Reading a nanobody interface with a DUF3006 protein

The target is a DUF3006 domain-containing protein from Bacillaceae: MCANKYVVDRFDDFFVVLFEKDNKANKLVILKDKFTINAKVGDLLEIHFNKEKSGYDFIALKEETDDAKQRLLDLIEGMKMHKN

The starting binder is a nanobody: QVKLEESGGGLVQAGGSLRLSCAASGSPFREYLVGWFRQAPGKEREFVADIIGPRDSTYYADSVKGRFTIYRDNYKNTVYLQMNSLKPEDTAVYYCNAVKVGVMQNYWGQGTQVTVSS

The two are predicted to dock like this:
Amino acid sequence: MCANKYVVDRFDDFFVVLFEKDNKANKLVILKDKFTINAKVGDLLEIHFNKEKSGYDFIALKEETDDAKQRLLDLIEGMKMHKN
Amino acid sequence: QVKLEESGGGLVQAGGSLRLSCAASGSPFREYLVGWFRQAPGKEREFVADIIGPRDSTYYADSVKGRFTIYRDNYKNTVYLQMNSLKPEDTAVYYCNAVKVGVMQNYWGQGTQVTVSS
């Protein structure tokens, strides 16, 4: 079984959309209620389907995520994110 | 299992319009993220637009915002991509993609050629 690594693409009202790290055309859509990890757009995750719960097991890939996220946060979130 | 059939591609002059259709059989589209990707010769397949129910949330690549509109007709089990103000750089094979919510499976159509002459 190949490891399946996904990047968080976006959140909407009901869903989290992710794409495969090495194939951005290969998407995964998860109900928010099943997305039990505290993750943000741009985070890299390893995801496994859990048949017993009809859900997922998530593993944050911290080193890759932290580096990419920090660079993005420094440049883009300061411009795109607004305090209410 | 869903089977996807694209149609509506063709040759059009720059500034013109086309509407692509992606019709599904085998399963209803209402619980799928449905979208379009495109691939020009020698390039990677790139995201164009997608739509997901139940509120028909839409997302667009920056290169097509304001020119392309994705929408669906659940009665016909069909998703449409209205492409306006077409440019030569929009020339590509356009692929319909459907992702069933909650399952790690993506479905692809055969592709439809869009050619925009300058």
């Amino acid at each position: 079984m190949c490891a399946n690594k996904y990047v968080v693409d976006r959140f909407d009202d009901f869903f989290v959309v992710l794409f495969e790290k090495d194939n951005k055309a290969n998407k995964l859509v998860i109900l928010k209620d099943k997305f039990t990890i505290n993750a943000k757009v741009g985070d890299l995750l390893e995801i496994h389907f859990n048949k017993e719960k009809s859900g997922y097991d998530f593993i944050a890939l911290k080193e890759e995520t932290d580096d990419a996220k920090q660079r993005l946060l420094d440049l883009i979130e300061g411009m795109k994110m607004h305090k209410n | 299992q869903v089977k996807l059939e694209e149609s509506g591609g063709g040759l059009v002059q720059a500034g013109g319009s086309l509407r692509l259709s992606c019709a599904a059989s085998g399963s209803p589209f209402r619980e799928y993220l449905v979208g379009w990707f495109r691939q020009a010769p020698g390039k990677e397949r790139e995201f164009v637009a997608d739509i997901i129910g139940p509120r028909d949330s839409t997302y667009y690549a920056d290169s097509v915002k304001g020119r392309f509109t994705i929408y669906r007709d659940n009665y016909k089990n069909t998703v449409y991509l209205q492409m306006n103000s077409l440019k030569p750089e929009d020339t590509a094979v356009y692929y319909c993609n459907a992702v069933k919510v909650g399952v790690m499976q993506n479905y692809w159509g055969q592709g439809t050629q869009v050619t925009v002459s300058s």

The site is mostly strand, with the target's charged Arg10, Asp12 and Lys27 alongside nonpolar Phe15, Val17, Leu28 and Val29; its Asp13, Phe14 and Ala25 lie in loops. Numbering is sequential along each chain, with no antibody scheme. All structures and effects on binding here come from prediction, not laboratory testing. Each mutant alters the binder and is compared with the working design, the best so far.

Does Leu33→Ile + Arg55→Lys enhance affinity over the starting design? No, predicted affinity is diminished. In CDR1, Leu33 rests against target Val17 and Val29, while isoleucine keeps only Val29. In CDR2, lysine loses Arg55's salt bridge to target Asp13 and only grazes Phe14. Either loss could matter.

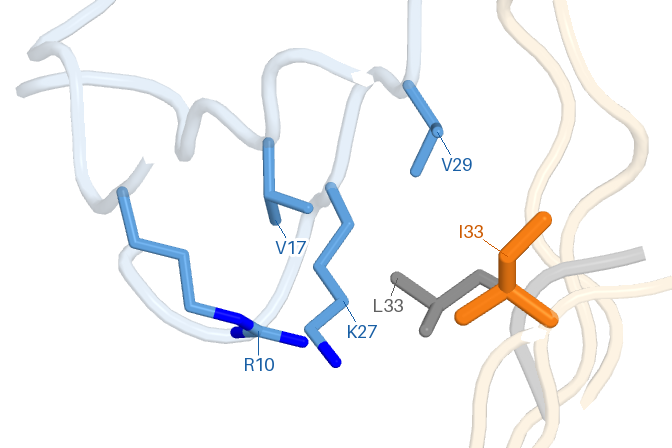
Leu33→Ile near target Val17 and Val29, with the old side chain gray, the new one orange and target residues blue. Only one of the repeated predictions is pictured each time, with dashes for its possible hydrogen bonds; a bond that most other predictions lack is treated as absent in the text.

Could Glu31→Asp + Met104→Ile cost the binder some grip? No, the modelled grip stays about the same. Neither acid at CDR1 position 31 holds a steady contact. In CDR3, Met104 lies against target Leu28, Ile47 and Tyr56, whereas isoleucine just brushes Tyr6 and Leu28, so that packing seems dispensable.

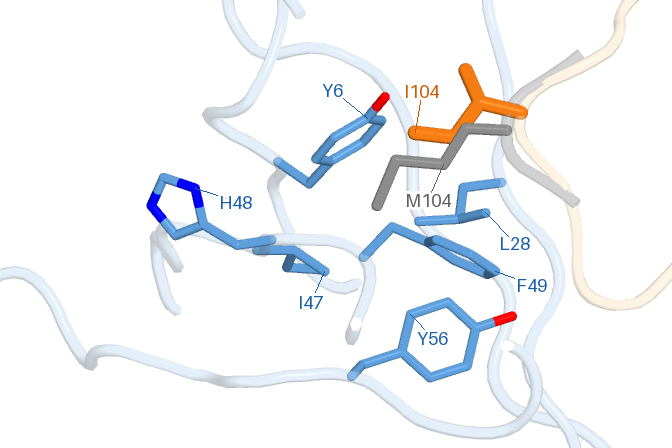
Met104→Ile near target Tyr6, Leu28, Ile47 and Tyr56.

What is the call on Arg55→Leu: keep, cut or indifferent? Indifferent; predicted binding is flat, and the starting design stays. Leucine gives up the salt bridge but still leans on target Asp13 and Phe14, suggesting that charge is optional here.

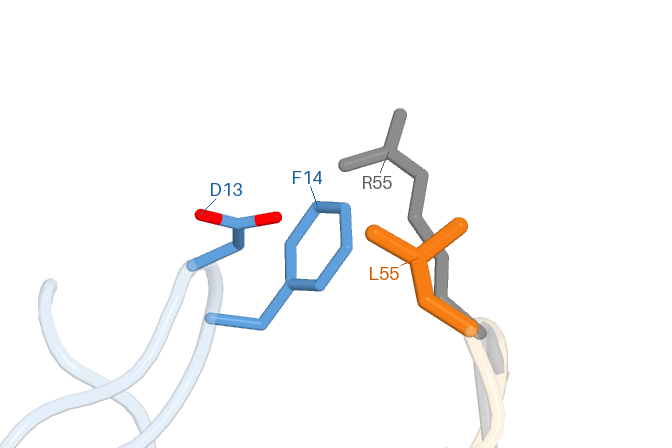
Arg55→Leu beside target Asp13 and Phe14.

Does Asp50→Asn + Ser57→Thr raise affinity? No, computed affinity falls sharply, and the mutant cannot be placed reliably. In CDR2, Asp50 forms salt bridges with target Arg10 and Lys27, while Ser57 only skims Asp12. Losing the negative charge is the likelier cause, though the replacements come together.

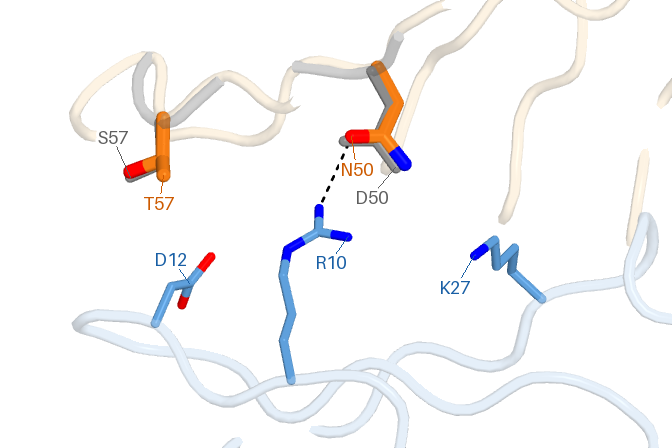
Asp50→Asn + Ser57→Thr near target Arg10, Asp12 and Lys27.

Could Arg55→Phe + Gly102→Tyr loosen the grip? Yes, the predicted grip loosens greatly, with no trustworthy binding position. Gly102 in CDR3 hydrogen-bonds through its backbone to target Tyr56 and to the backbone of Val29. So close an approach may leave no room for a ring. Position 55 has already tolerated a nonpolar residue, making it the weaker suspect.

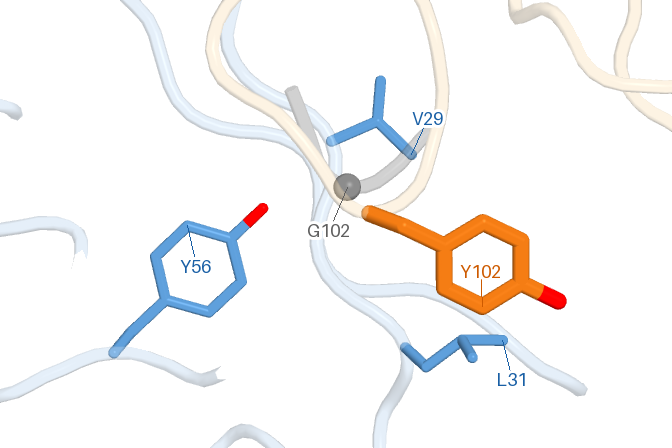
Gly102→Tyr near target Val29, Leu31 and Tyr56.

Is Leu33→Asn + Arg55→Gly one to keep? Cut it; modelled binding worsens. Asparagine retains target Val29 but loses Val17, and glycine holds neither Asp13 nor Phe14. The binder's Pro54 and Val99 also lose their packing, although its Val101 gains target Ile30. Thinner nonpolar contact overall may explain the decline.

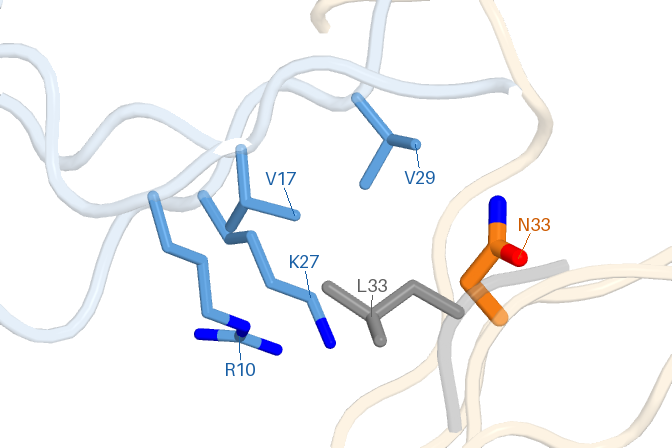
Leu33→Asn near target Val17 and Val29.

Does Asp50→Thr enhance affinity? No, predicted affinity is far lower, and the docking becomes uncertain. This lone replacement shows how much rests on Asp50. Threonine can form hydrogen bonds, but probably cannot stand in for a carboxylate pairing with target Arg10 and Lys27.

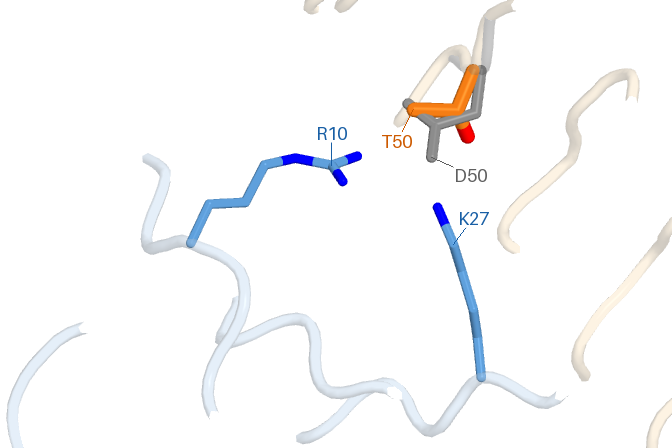
Asp50→Thr, laid onto the earlier design's pose, near target Arg10 and Lys27.

Could Gly53→Tyr + Tyr59→Asp, both in CDR2, weaken the hold? Yes, the computed hold weakens, and no dependable arrangement emerges. Gly53 sits at the edge of target Phe15, where a ring might crowd it. Tyr59 lies against target Arg10, and aspartate removes that broad surface while adding negative charge near Asp12. Either could be responsible.

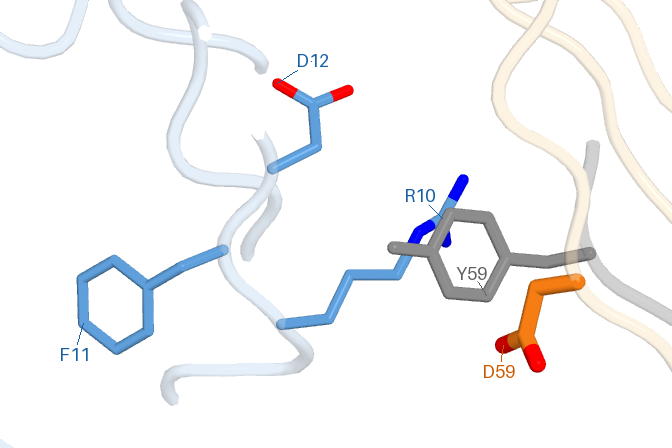
Tyr59→Asp near target Arg10, Phe11 and Asp12.

Keep, cut or indifferent for Asp56→Gly + Ser57→Asn? Keep; predicted binding improves, and this becomes the working design. Where serine hardly reaches target Asp12, asparagine nestles against it and hydrogen-bonds to both Asp12 and Asp13, though binder Arg55 lets go of Phe14. CDR2 position 56 makes no steady contact either way, but removing an acid near an acidic patch could also help.

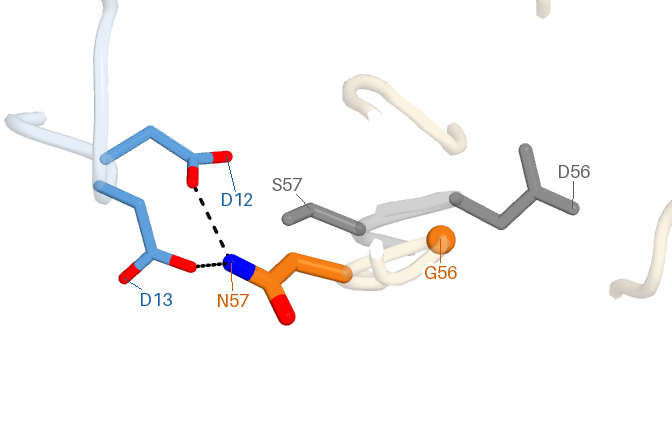
Asp56→Gly + Ser57→Asn near target Asp12 and Asp13.

Does Ile52→Leu show higher affinity than this new working design? No, modelled affinity is comparable, so Ile52 stays. In CDR2, leucine keeps target Phe15 and adds Asp12 and Val29, while binder Leu33 shifts from target Val17 to Lys27. Extra contacts need not bring a gain.

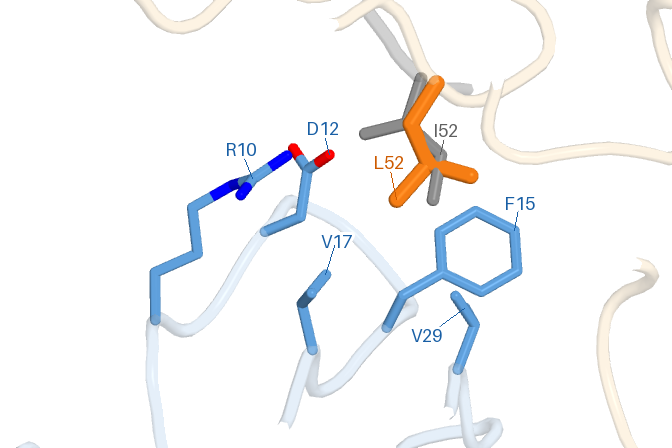
Ile52→Leu near target Asp12, Phe15 and Val29.

Could Asn57→Ser + Met104→Arg cost some grip? No, the predicted grip is much as before, and the working design stands. Serine loses the hydrogen bonds to target Asp12 and Asp13. Arginine reaches target Phe49, leaving Tyr6 and Leu28, which Met104 now touches. A loss and a gain may cancel, or both replacements may matter little.

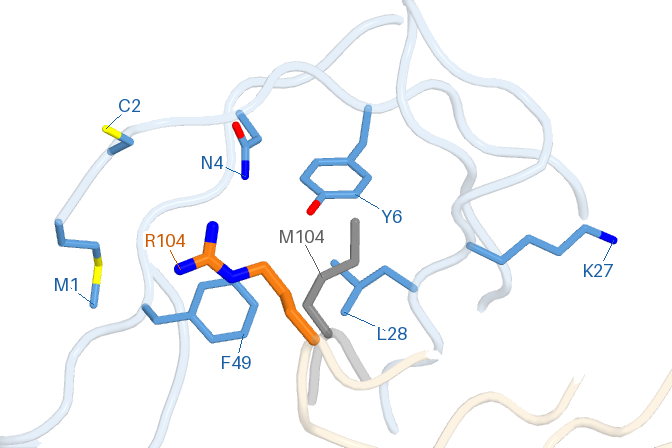
Met104→Arg near target Tyr6, Leu28 and Phe49.

What is the verdict on Arg55→Lys by itself? Indifferent; computed binding is flat, and Arg55 remains. Lysine preserves the salt bridge to target Asp13 this time. That casts suspicion on Leu33→Ile for the earlier decline, although the neighbouring loop residues have since changed.

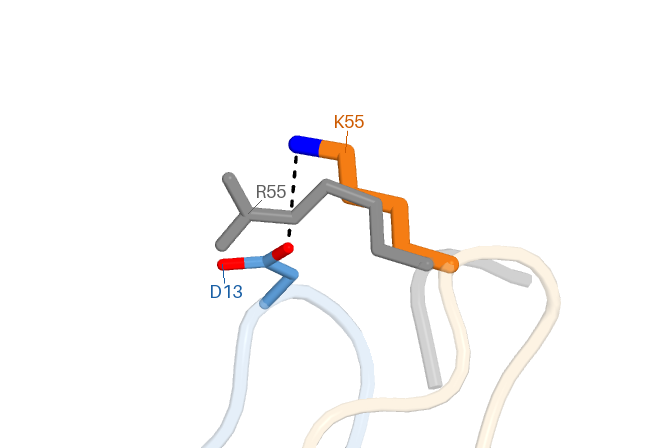
Arg55→Lys beside target Asp13.

Does Gly102→Phe + Asn106→Val increase affinity? No, predicted affinity drops steeply, and the binder finds no convincing placement. A ring again occupies the spot where glycine's backbone bonds to target Val29 and Tyr56. Valine also lacks the amide with which CDR3's Asn106 hydrogen-bonds to the backbone of target Lys27. Both could undermine the loop's attachment.

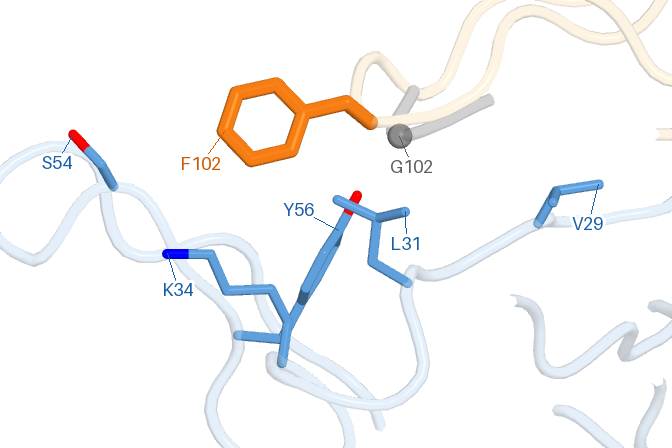
Gly102→Phe near target Val29, Leu31 and Tyr56.

Could Gly102→Ala + Val103→Ile loosen the hold? Yes, the modelled hold loosens. Alanine keeps both backbone hydrogen bonds, and isoleucine grazes target Leu28 and Tyr56 much as valine does, missing only a faint touch on Phe49. These contacts do not explain the loss, though even a methyl at 102 may strain the fit.

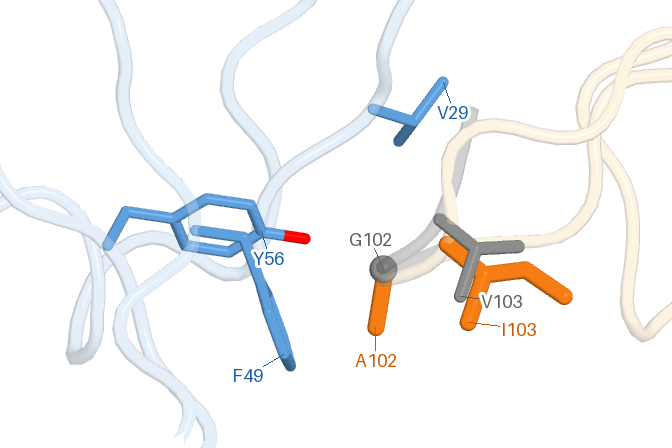
Gly102→Ala + Val103→Ile near target Val29, Phe49 and Tyr56.

Should Val103→Glu + Met104→Arg be kept or cut? Keep; predicted binding improves, making this the working design. Glutamate retains only a light touch on target Leu28, and arginine again trades Tyr6 and Leu28 for Phe49. Binder Leu33 moves from target Val17 to Lys27, and binder Val99 loses target Val29. Arginine can lie favorably against an aromatic ring, but it has never been tried alone, so the credit belongs to the pair.

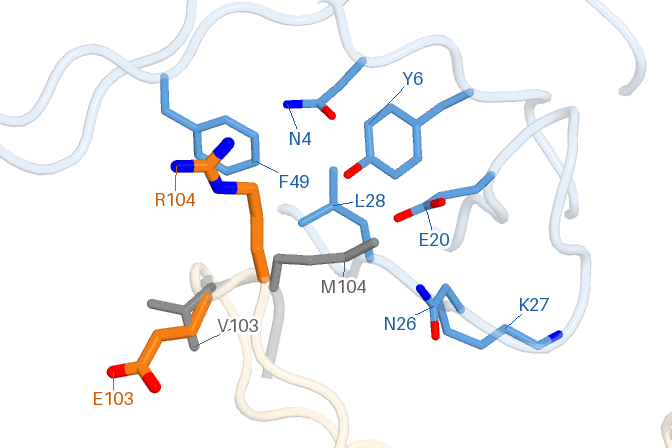
Val103→Glu + Met104→Arg near target Tyr6, Leu28 and Phe49.

Does Asp50→Pro + Arg104→Glu enhance affinity? No, computed affinity is greatly diminished, with no reliable model of the complex. Proline removes the charge that pairs with target Arg10 and Lys27 and may distort the binder's backbone. Given the other results at 50, this could suffice, leaving the effect of replacing the arginine beside target Phe49 unknown.

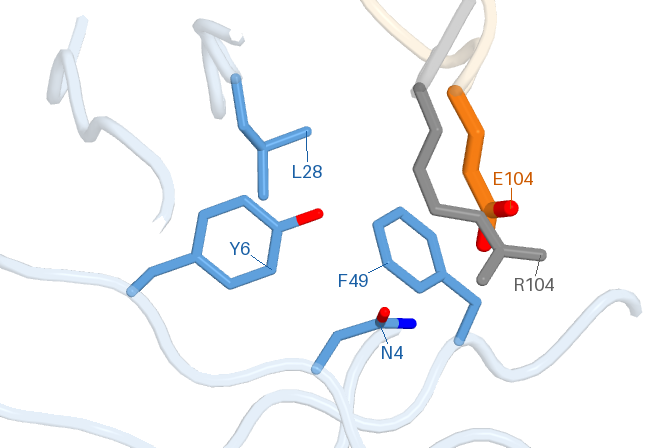
Arg104→Glu, laid onto the earlier design's pose, near target Leu28 and Phe49.

Could Glu31→Tyr + Gln105→Pro reduce the grip? No, the predicted grip is about unchanged, and neither replacement is carried forward. These CDR1 and CDR3 positions have no lasting target contact before or after, which probably explains their tolerance.

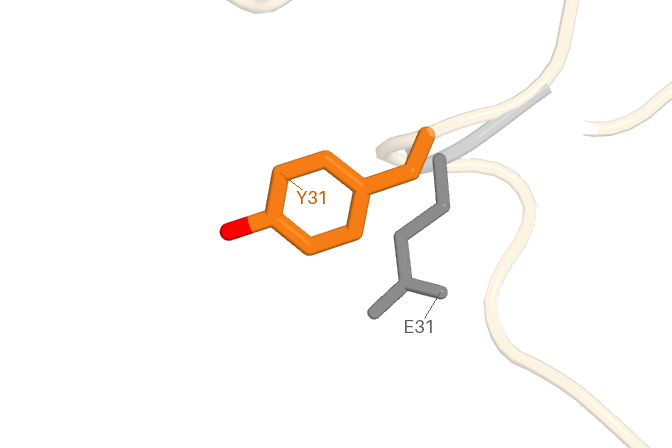
Glu31→Tyr, with the old binder laid onto the new pose and no target residue close enough to draw.

And Val101→Tyr: keep, cut or indifferent? Keep; modelled binding improves, and the working design takes it on. In CDR3, valine touches target Phe15, Val29 and Leu31, while tyrosine touches just the first two. The gain belongs to this replacement, perhaps because a broad ring covers that nonpolar patch better, though the contacts alone do not show why.

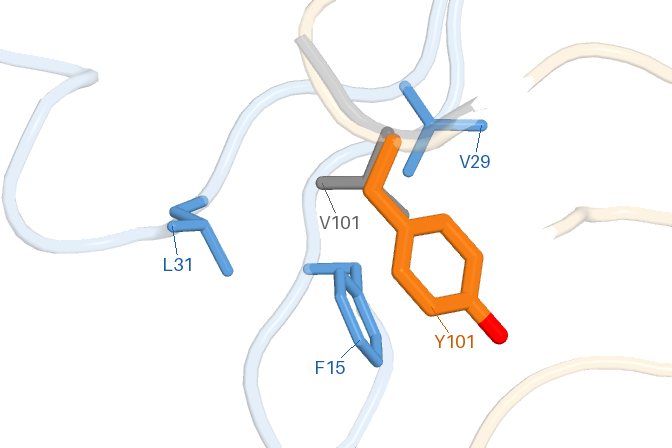
Val101→Tyr near target Phe15, Val29 and Leu31.

The best design overall carries Asp56→Gly + Ser57→Asn + Val101→Tyr + Val103→Glu + Met104→Arg. It is predicted to bind far better than the start, with moderate confidence in its interface.

Its sequence is: QVKLEESGGGLVQAGGSLRLSCAASGSPFREYLVGWFRQAPGKEREFVADIIGPRGNTYYADSVKGRFTIYRDNYKNTVYLQMNSLKPEDTAVYYCNAVKYGERQNYWGQGTQVTVSS

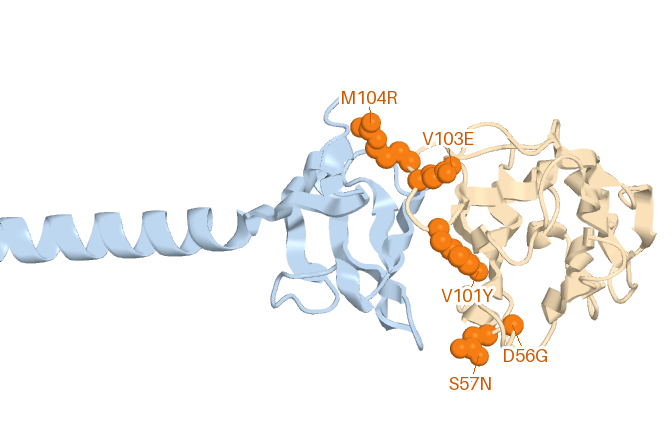
The final complex, with the target pale blue, the binder pale orange and side chains that differ from the start as orange spheres.

What does this target want from a binder? The predictions favor aspartate at binder position 50, facing target Arg10 and Lys27, and glycine at 102, whose backbone bonds to target Val29 and Tyr56. Around target Phe15 and Val29 they favor nonpolar surface: leucine at binder 33, isoleucine or leucine at 52, and tyrosine at 101.

The favored pairs are binder Gly56 with Asn57, whose amide meets target Asp12 and Asp13, and binder Glu103 with Arg104, which reaches target Phe49. Binder Tyr59 and Asn106 supply hydrogen bonds worth preserving, though neither is tested alone. Position 55 accepts arginine, lysine or leucine, and 31 and 105 appear permissive. The predictions argue most strongly against removing the charge at 50 and, on evidence from paired replacements only, against adding bulk at 102.